Engineer: The target is the ras GTPase-activating-like protein IQGAP1, perhaps a single domain of it, and the binder is a nanobody. Both chains are numbered sequentially.

Target sequence: MCCLFELLGLAAVTRINAAIRMGNSEKTMAEMMNPEAQLPEVYAFAADLYQKELATLQQQSHDGNLTHLELSVAVEMFSSVALINRALDSGDVSTVWKQ

Starting nanobody, the first working design: QVQLVESGGGLVQPGGSLRLSCAASGFTSSIKWMAWFRQAPGKEREGVSWLHTEYGYTTYVDSVKDRFTISRHNANNTVYLQMNMLKPEDTAIYYCAASISEATSTKAEKYDYWGQGTQVTVSS

Computed backbone of the complex, before any changes:
Amino acid sequence: MCCLFELLGLAAVTRINAAIRMGNSEKTMAEMMNPEAQLPEVYAFAADLYQKELATLQQQSHDGNLTHLELSVAVEMFSSVALINRALDSGDVSTVWKQ
Amino acid sequence: QVQLVESGGGLVQPGGSLRLSCAASGFTSSIKWMAWFRQAPGKEREGVSWLHTEYGYTTYVDSVKDRFTISRHNANNTVYLQMNMLKPEDTAIYYCAASISEATSTKAEKYDYWGQGTQVTVSS
């Protein structure tokens, strides 16, 4: 059970890294949303932000691949940034408070 | 008054196809996510496919990827699940679910609106 679960998680992380490398924000979003990826909440309106920032982190990584932990931490941070940016653009700060 | 009504379930042989429909009505807020979940006898409900109604992003659980396609009719709140290359393991009650939340979630507890389900049976 745990070995199969780890293999499924590795496949999801591999597909995310591949999508980031391709520069396709739509594919990156779809792979991040995949339940096997087990990532923090993502926001559809921020797909370009995730792609841009994750690509930068990937280029700075050890072997050009982000680990599940690195992806999870980054996604949580960029999701918070995305919510803040959306609230500032709309002038509605109530969403920021809910974070 | 919020309702989700599934249809299109039935009995089909392995390798066959079915198309499920889910009609949503009575929503006063914009639906952000529509999804399909399924529950086999004696198992927990599991997610199958998800669609963001505004941006069109879709995702699938790995076991159905490349066999199932979620889509939406632009003129109304009807979502479809085209199921191809069906296997006995796909036998389950299929539920439509909807969320008005901006947050992406694939977990069942994040969906507040549910249909009553439609039975899909794959057997030779």

Analyst: Every verdict on binding here rests on a predicted interface score, and the structures are computed too; nothing has been measured.

Engineer: Round one changes two neighbors in CDR2, T58V and T59F. Is the pair harmful or helpful?

Analyst: Harmful, according to the prediction, so the starting nanobody remains the working design. There, the binder's T59 side chain hydrogen-bonds to the backbone of the target's A30 and N34 and packs against M33 and N34, while T58 only grazes A30 and M33. The model can't place either new side chain reliably. One likely reason is that phenylalanine cannot make the hydrogen bonds threonine made, though the two mutations aren't separated.

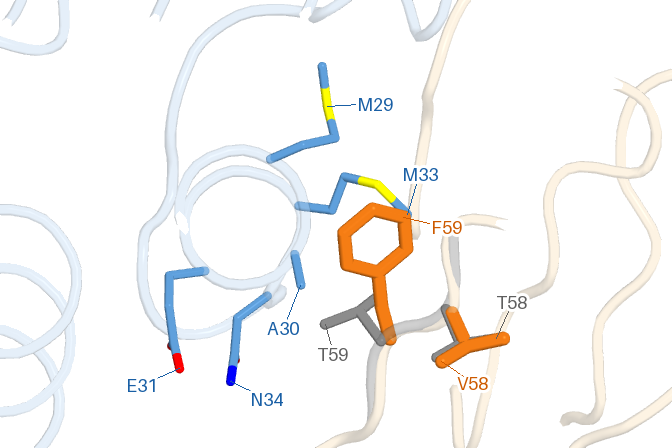
Close-up of T58V and T59F laid onto the earlier design's pose, with the old side chains gray, the new ones orange and the target's M29, A30, E31, M33 and N34 blue. In every panel, a dashed line is a polar contact in that particular model; some don't hold up in repeat predictions, and the text doesn't count them.

Engineer: Next is W33Y, in CDR1. Suppose it were present. Would this become a poorer binder of the target?

Analyst: No, about as good as before, by prediction. The working design doesn't change. W33 packs against the target's M33; tyrosine makes only light contact with M33, V42 and A44. Both side chains are aromatic, which may be why the swap costs so little.

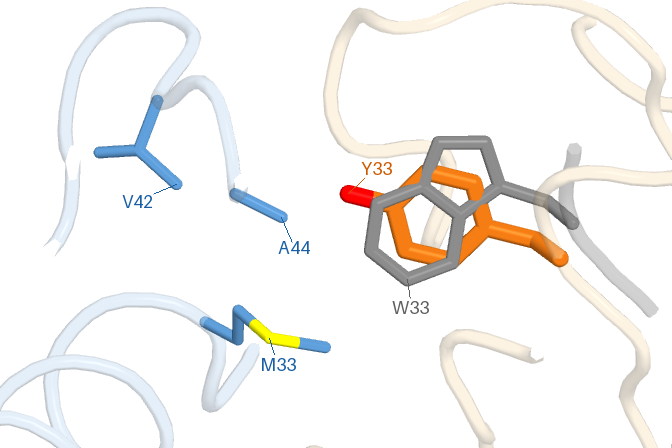
Close-up of W33Y with the target's M33, V42 and A44.

Engineer: Now W33Y returns together with T104S, in CDR3. Assuming that variant were built, would it beat the working design?

Analyst: Most likely, yes; the predicted gain is plain, and both mutations are carried forward. Since W33Y alone came out level, T104S appears to make the difference, at least beside Y33. S104 keeps the backbone pairing with the target's V42, the side-chain hydrogen bond to V42's backbone and the packing there. But it gives up T104's contact with M33, and the binder's K110 loses its salt bridge with E41. The contacts don't explain the improvement.

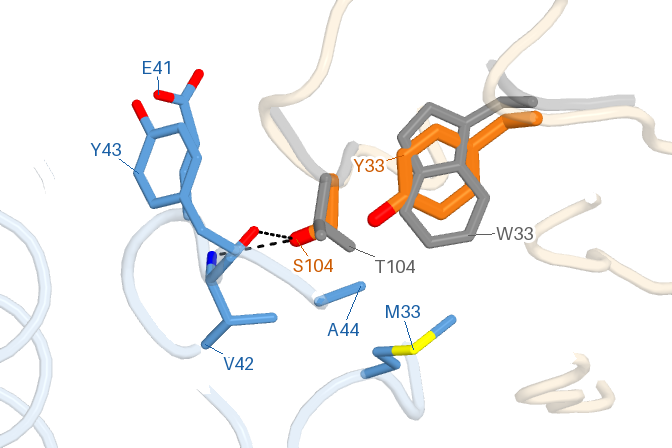
Close-up of W33Y and T104S with the target's M33, E41, V42, Y43 and A44.

Engineer: Position 33 again, this time Y33P. Claim: this variant is a better binder than the working design. Agree or disagree?

Analyst: Disagree; it is predicted to bind worse, and Y33 stays. Tyrosine's light contacts with the target's M33, V42 and A44 disappear, and proline offers no steady contact in return. Nearby, S104 picks up packing on M33 but loses its side-chain hydrogen bond to V42's backbone. Proline's lack of an aromatic ring probably matters here.

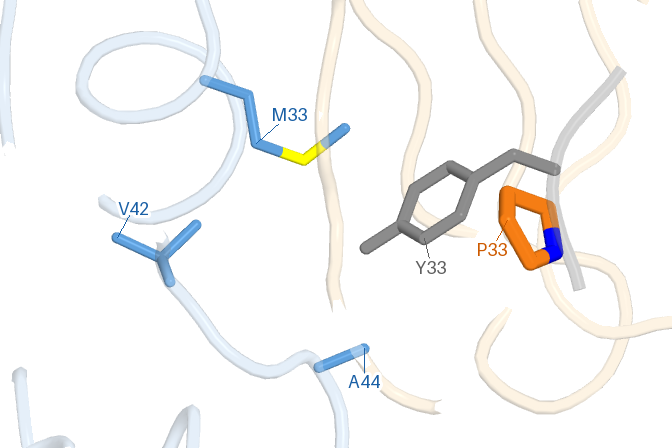
Close-up of Y33P with the target's M33, V42 and A44.

Engineer: Round five joins Y57G in CDR2 with K110R in CDR3. Harmful or helpful?

Analyst: Harmful, and by a wide margin in the prediction. The working design stands. Y57 packs against the target's E26, M29, A44 and A47, whereas K110 merely brushes E41. Neither replacement has a dependable modelled position. Glycine has no side chain to replace tyrosine's broad contact, a plausible cause, but the round can't clear K110R of blame.

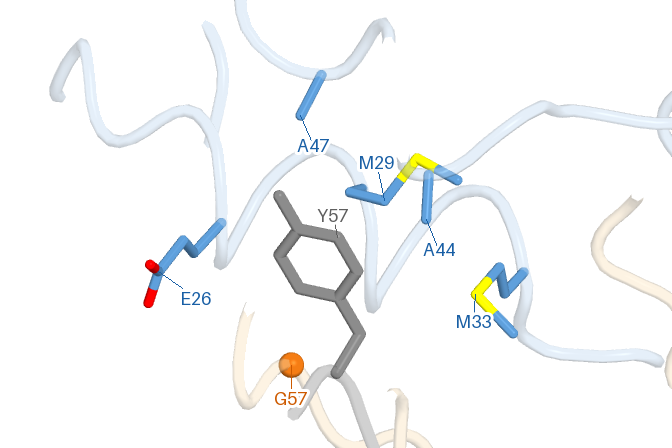
Close-up of Y57G with the target's E26, M29, M33, A44 and A47.

Engineer: Suppose T59Y in CDR2 and S104M in CDR3 were present. Would this become a poorer binder?

Analyst: Yes, a poorer one, the prediction says, so neither mutation is kept. Locally the contacts look rich: Y59 packs on the target's M33, N34 and P35 and hydrogen-bonds to N34, while M104 packs on M29, M33 and V42 and keeps the backbone pairing. E102 also gains packing on R86. Elsewhere, though, W50 loses its packing on P35, Y60 its backbone hydrogen bond to N34, and D62 its salt bridge with R15. Losing that charge pairing may help explain the result; which mutation is responsible is unknown.

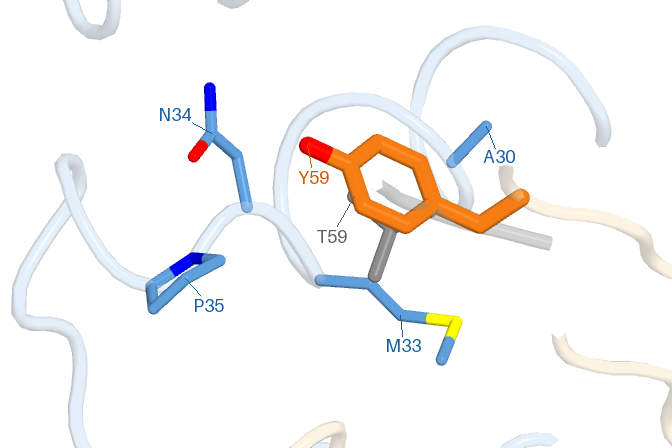
Close-up of T59Y with the target's A30, M33, N34 and P35.

Engineer: Then Y57W with T58I, side by side in CDR2. Assuming the variant were built, would it beat the working design?

Analyst: Probably not; it is predicted to fall far short, and Y57 and T58 remain. Y57 again starts from packing on the target's E26, M29, A44 and A47, and T58 from a light touch on A30. The model finds no trustworthy placement for either new residue. Tryptophan's extra bulk may not suit the site, but isoleucine could share the fault.

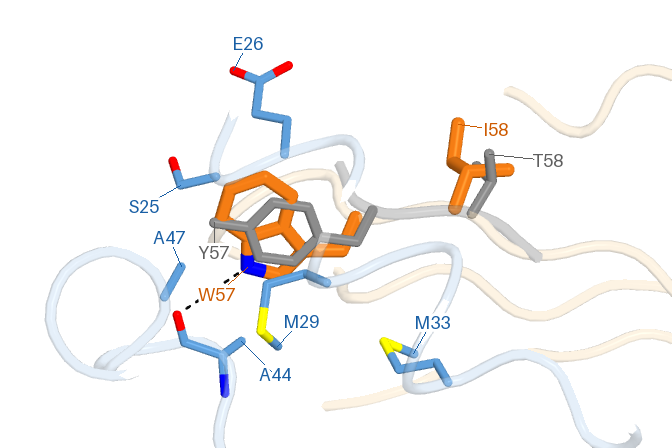
Close-up of Y57W and T58I with the target's S25, E26, M29, M33, A44 and A47.

Engineer: Back to CDR3 with a single mutation, S104F. Claim: it binds better than the working design. Agree or disagree?

Analyst: Agree; it is predicted to bind far better, and F104 joins the working design. Serine packed on the target's V42 alone. Phenylalanine packs on both M33 and V42 and retains the backbone pairing with V42, although the side-chain hydrogen bond goes. K110 regains its salt bridge with E41, while Y60's backbone hydrogen bond to N34 and K65's salt bridge with E31 are lost. The likely benefit is a large nonpolar ring against nonpolar neighbors.

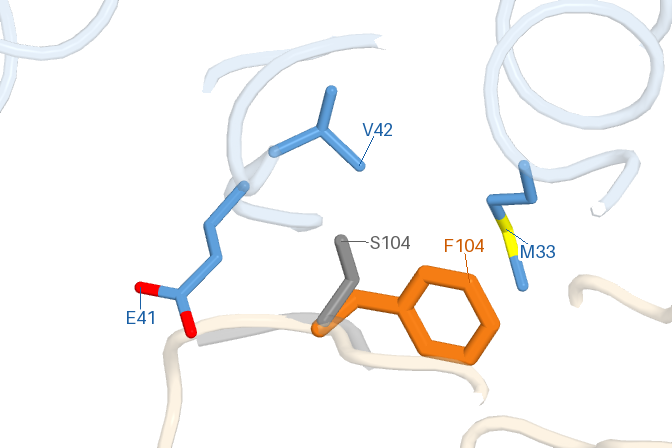
Close-up of S104F with the target's M33, E41 and V42.

Engineer: Two CDR3 neighbors change next, A103Y and F104Y. Harmful or helpful?

Analyst: Harmful, severely so by prediction; A103 and F104 stay. A103 packs on the target's E41 and Y43, and F104 on M33 and V42. Neither tyrosine can be positioned with confidence. Alanine is far smaller than tyrosine, so crowding at 103 is a reasonable suspicion, but this pair alone can't settle it.

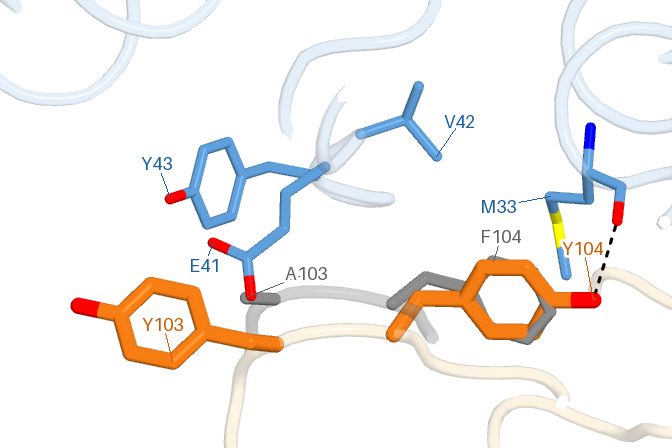
Close-up of A103Y and F104Y with the target's M33, E41, V42 and Y43.

Engineer: Suppose Y57F in CDR2 and F104A in CDR3 were present. Would this become a poorer binder?

Analyst: Yes, a much poorer one in the prediction, and the working design is unchanged. F57 keeps Y57's packing on the target's E26, M29, A44 and A47 but loses M33. A104 still packs on M33 and V42 and keeps the backbone pairing. Alanine has much less surface to offer than phenylalanine, which may contribute, but such similar contacts don't account for so large a drop, and the two mutations remain entangled.

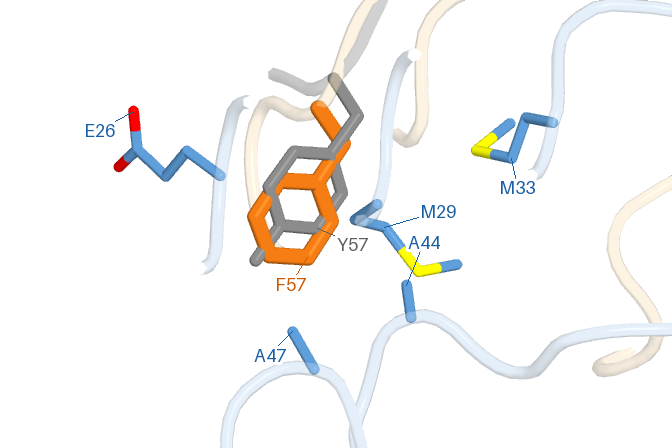
Close-up of Y57F with the target's E26, M29, M33, A44 and A47.

Engineer: Here is A103L alone, in CDR3. Assuming it were built, would it beat the working design?

Analyst: Probably not; the prediction puts it far behind, so A103 stays. Alanine packs on the target's E41 and Y43, but leucine's placement there can't be trusted. With no second mutation to share the blame, the result points to position 103 itself. Leucine's greater bulk is the likely problem.

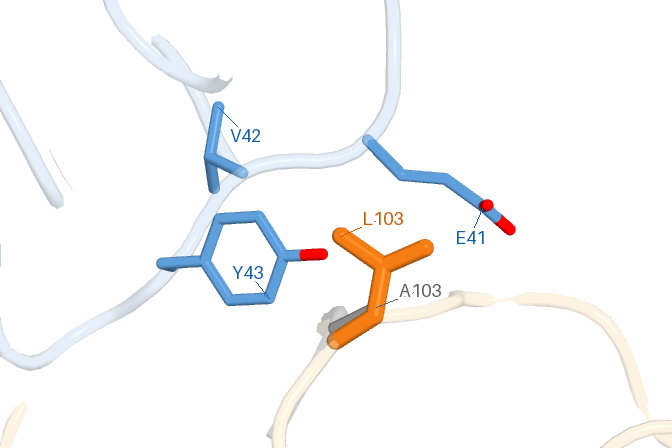
Close-up of A103L with the target's E41, V42 and Y43.

Engineer: T58A in CDR2 now comes with F104Y in CDR3. Claim: this variant binds better than the working design. Agree or disagree?

Analyst: Agree; the prediction favors it plainly, and both mutations are carried forward. A58 grazes the target's A30 just as T58 did. Y104 keeps the packing on M33 and V42 and the backbone pairing, and its side chain adds a hydrogen bond to M33's backbone. T59 gains one to A30's backbone, Y60's backbone bonds to N34 again, and K65 regains its salt bridge with E31; K110 loses its own with E41. Tyrosine's polar hydroxyl on an aromatic ring plausibly helps, though T58A may contribute.

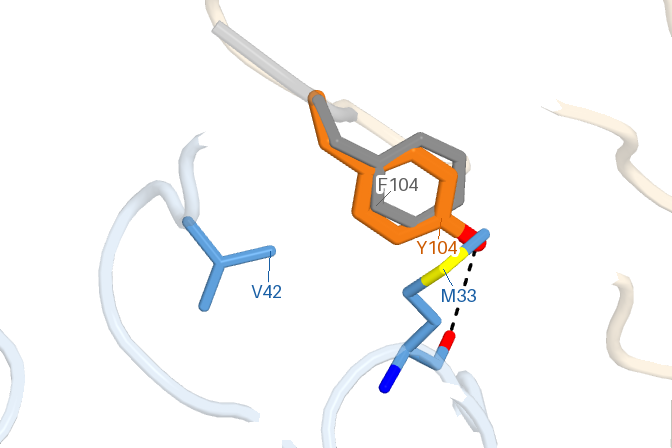
Close-up of F104Y with the target's M33 and V42.

Engineer: Y33W in CDR1 restores the original tryptophan, and A58F changes CDR2. Harmful or helpful?

Analyst: Helpful, by a plain margin in the prediction, and the pair enters the working design. W33 packs on the target's M33 and A44, which Y33 touched only lightly. F58 lightly touches A30 and M33, and V61 gains packing on P35. In exchange, Y57 loses M33, T59 loses its packing on N34, and Y60 its backbone hydrogen bond to N34. More aromatic surface may explain the gain, but the credit can't be divided.

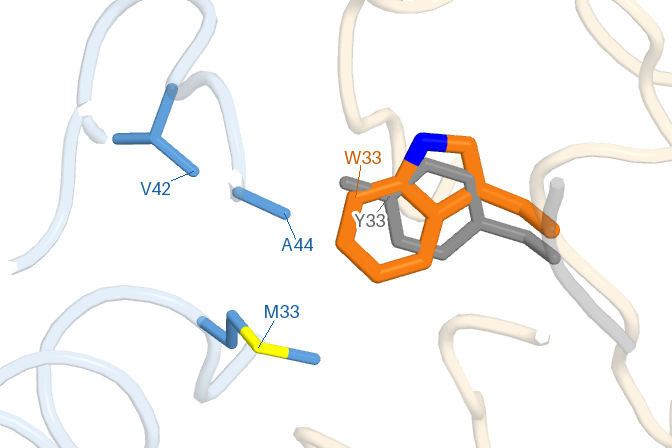
Close-up of Y33W with the target's M33, V42 and A44.

Engineer: Suppose E102L and Y104F, both in CDR3, were present. Would this become a poorer binder?

Analyst: Yes, a far poorer one by prediction; E102 and Y104 stay. E102 forms a salt bridge with the target's R86 and packs on Y43. Y104 bonds to M33's backbone, packs on M33 and V42, and pairs with V42 through the backbone. Neither new side chain settles into a credible position. Leucine has no charge to pair with R86, and phenylalanine served well at 104 earlier, so E102L is the likelier culprit, not a proven one.

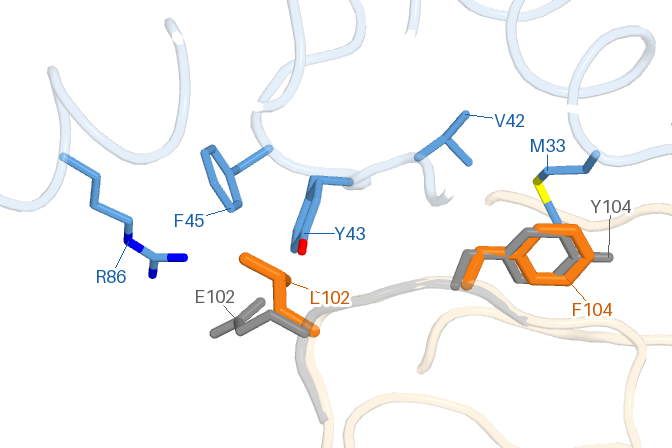
Close-up of E102L and Y104F laid onto the earlier design's pose, with the target's M33, V42, Y43, F45 and R86.

Engineer: What about Y55Q, in CDR2? Assuming it were built, would it beat the working design?

Analyst: Probably not; they're predicted to be about even, and Y55 is retained. Tyrosine packs on the target's A44 and F45. Glutamine keeps the packing on A44 and swaps the contact with F45 for a side-chain hydrogen bond to its backbone. That polar contact may offset the lost aromatic one.

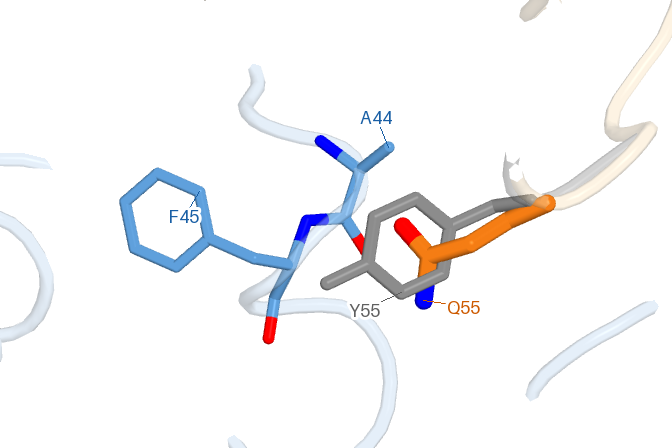
Close-up of Y55Q with the target's A44 and F45.

Engineer: W50Y and T59I, both in CDR2, come together. Claim: the variant binds better than the working design. Agree or disagree?

Analyst: Disagree; it is predicted to bind far worse, and W50 and T59 stay. W50's packing on the target's P35 weakens to a light touch. I59 packs on M33 and P35 but gives up T59's hydrogen bond to A30's backbone, which a nonpolar side chain cannot make. Y57 gains M33 but loses E26 and A47, W33 loses A44, and D62 sits near the like-charged E36. K110's regained salt bridge with E41 evidently doesn't compensate. The two mutations can't be told apart.

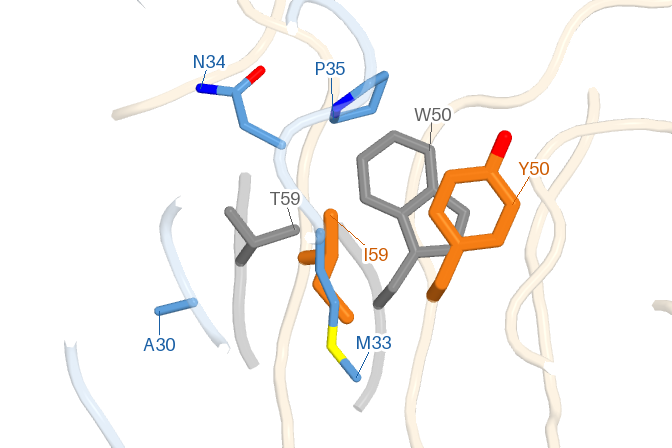
Close-up of W50Y and T59I with the target's A30, M33, N34 and P35.

Engineer: So which design finishes as the overall best?

Analyst: The one from the round with Y33W and A58F. It differs from the starting nanobody only by T58F and T104Y, and is predicted to bind far better.

Final sequence: QVQLVESGGGLVQPGGSLRLSCAASGFTSSIKWMAWFRQAPGKEREGVSWLHTEYGYFTYVDSVKDRFTISRHNANNTVYLQMNMLKPEDTAIYYCAASISEAYSTKAEKYDYWGQGTQVTVSS

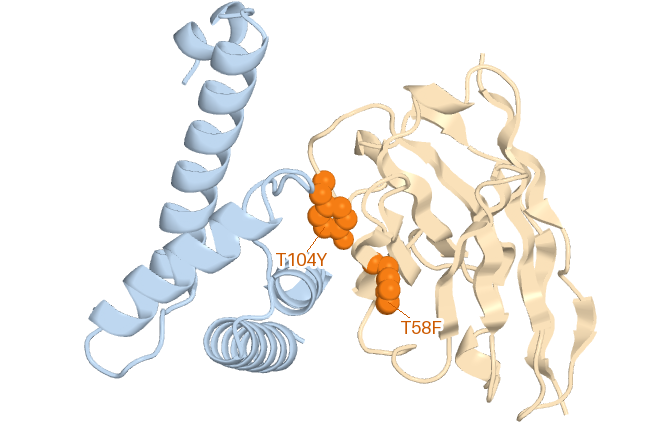
The whole final complex, with the target pale blue, the binder pale orange and the side chains that differ from the start shown as orange spheres.

Engineer: What, then, does this target want from a binder?

Analyst: The predictions favor a large aromatic at 104, set against the target's M33 and V42. Phenylalanine clearly beat serine on its own; tyrosine went further, but alongside T58A. Keep 103 small: leucine failed there alone, and tyrosine failed in a pair. Position 33 favors an aromatic over proline, with tryptophan making the fuller contact in the final design.

In CDR2, tyrosine at 57 is the safest choice over E26, M29, A44 and A47. Glycine, tryptophan and phenylalanine all did badly there, though always with a partner mutation. Threonine at 59 likewise outlasted phenylalanine, tyrosine and isoleucine, all tested in pairs; its small side chain can hydrogen-bond to the target's backbone. Tryptophan at 50 suits P35, again on paired evidence. Position 58 touches the target only lightly, and its phenylalanine was never tested alone. Position 55 accepts tyrosine or glutamine.

For charge, keep an acid at 102 facing R86, although its one replacement was paired. D62's salt bridge with R15 also looks worth keeping, but that residue was never varied. K110's bridge to E41 seems dispensable, since the final design lacks it. Above all, avoid bulk at 103, and don't trade away the polar contacts at 59 or the charge at 102 merely to add greasy surface.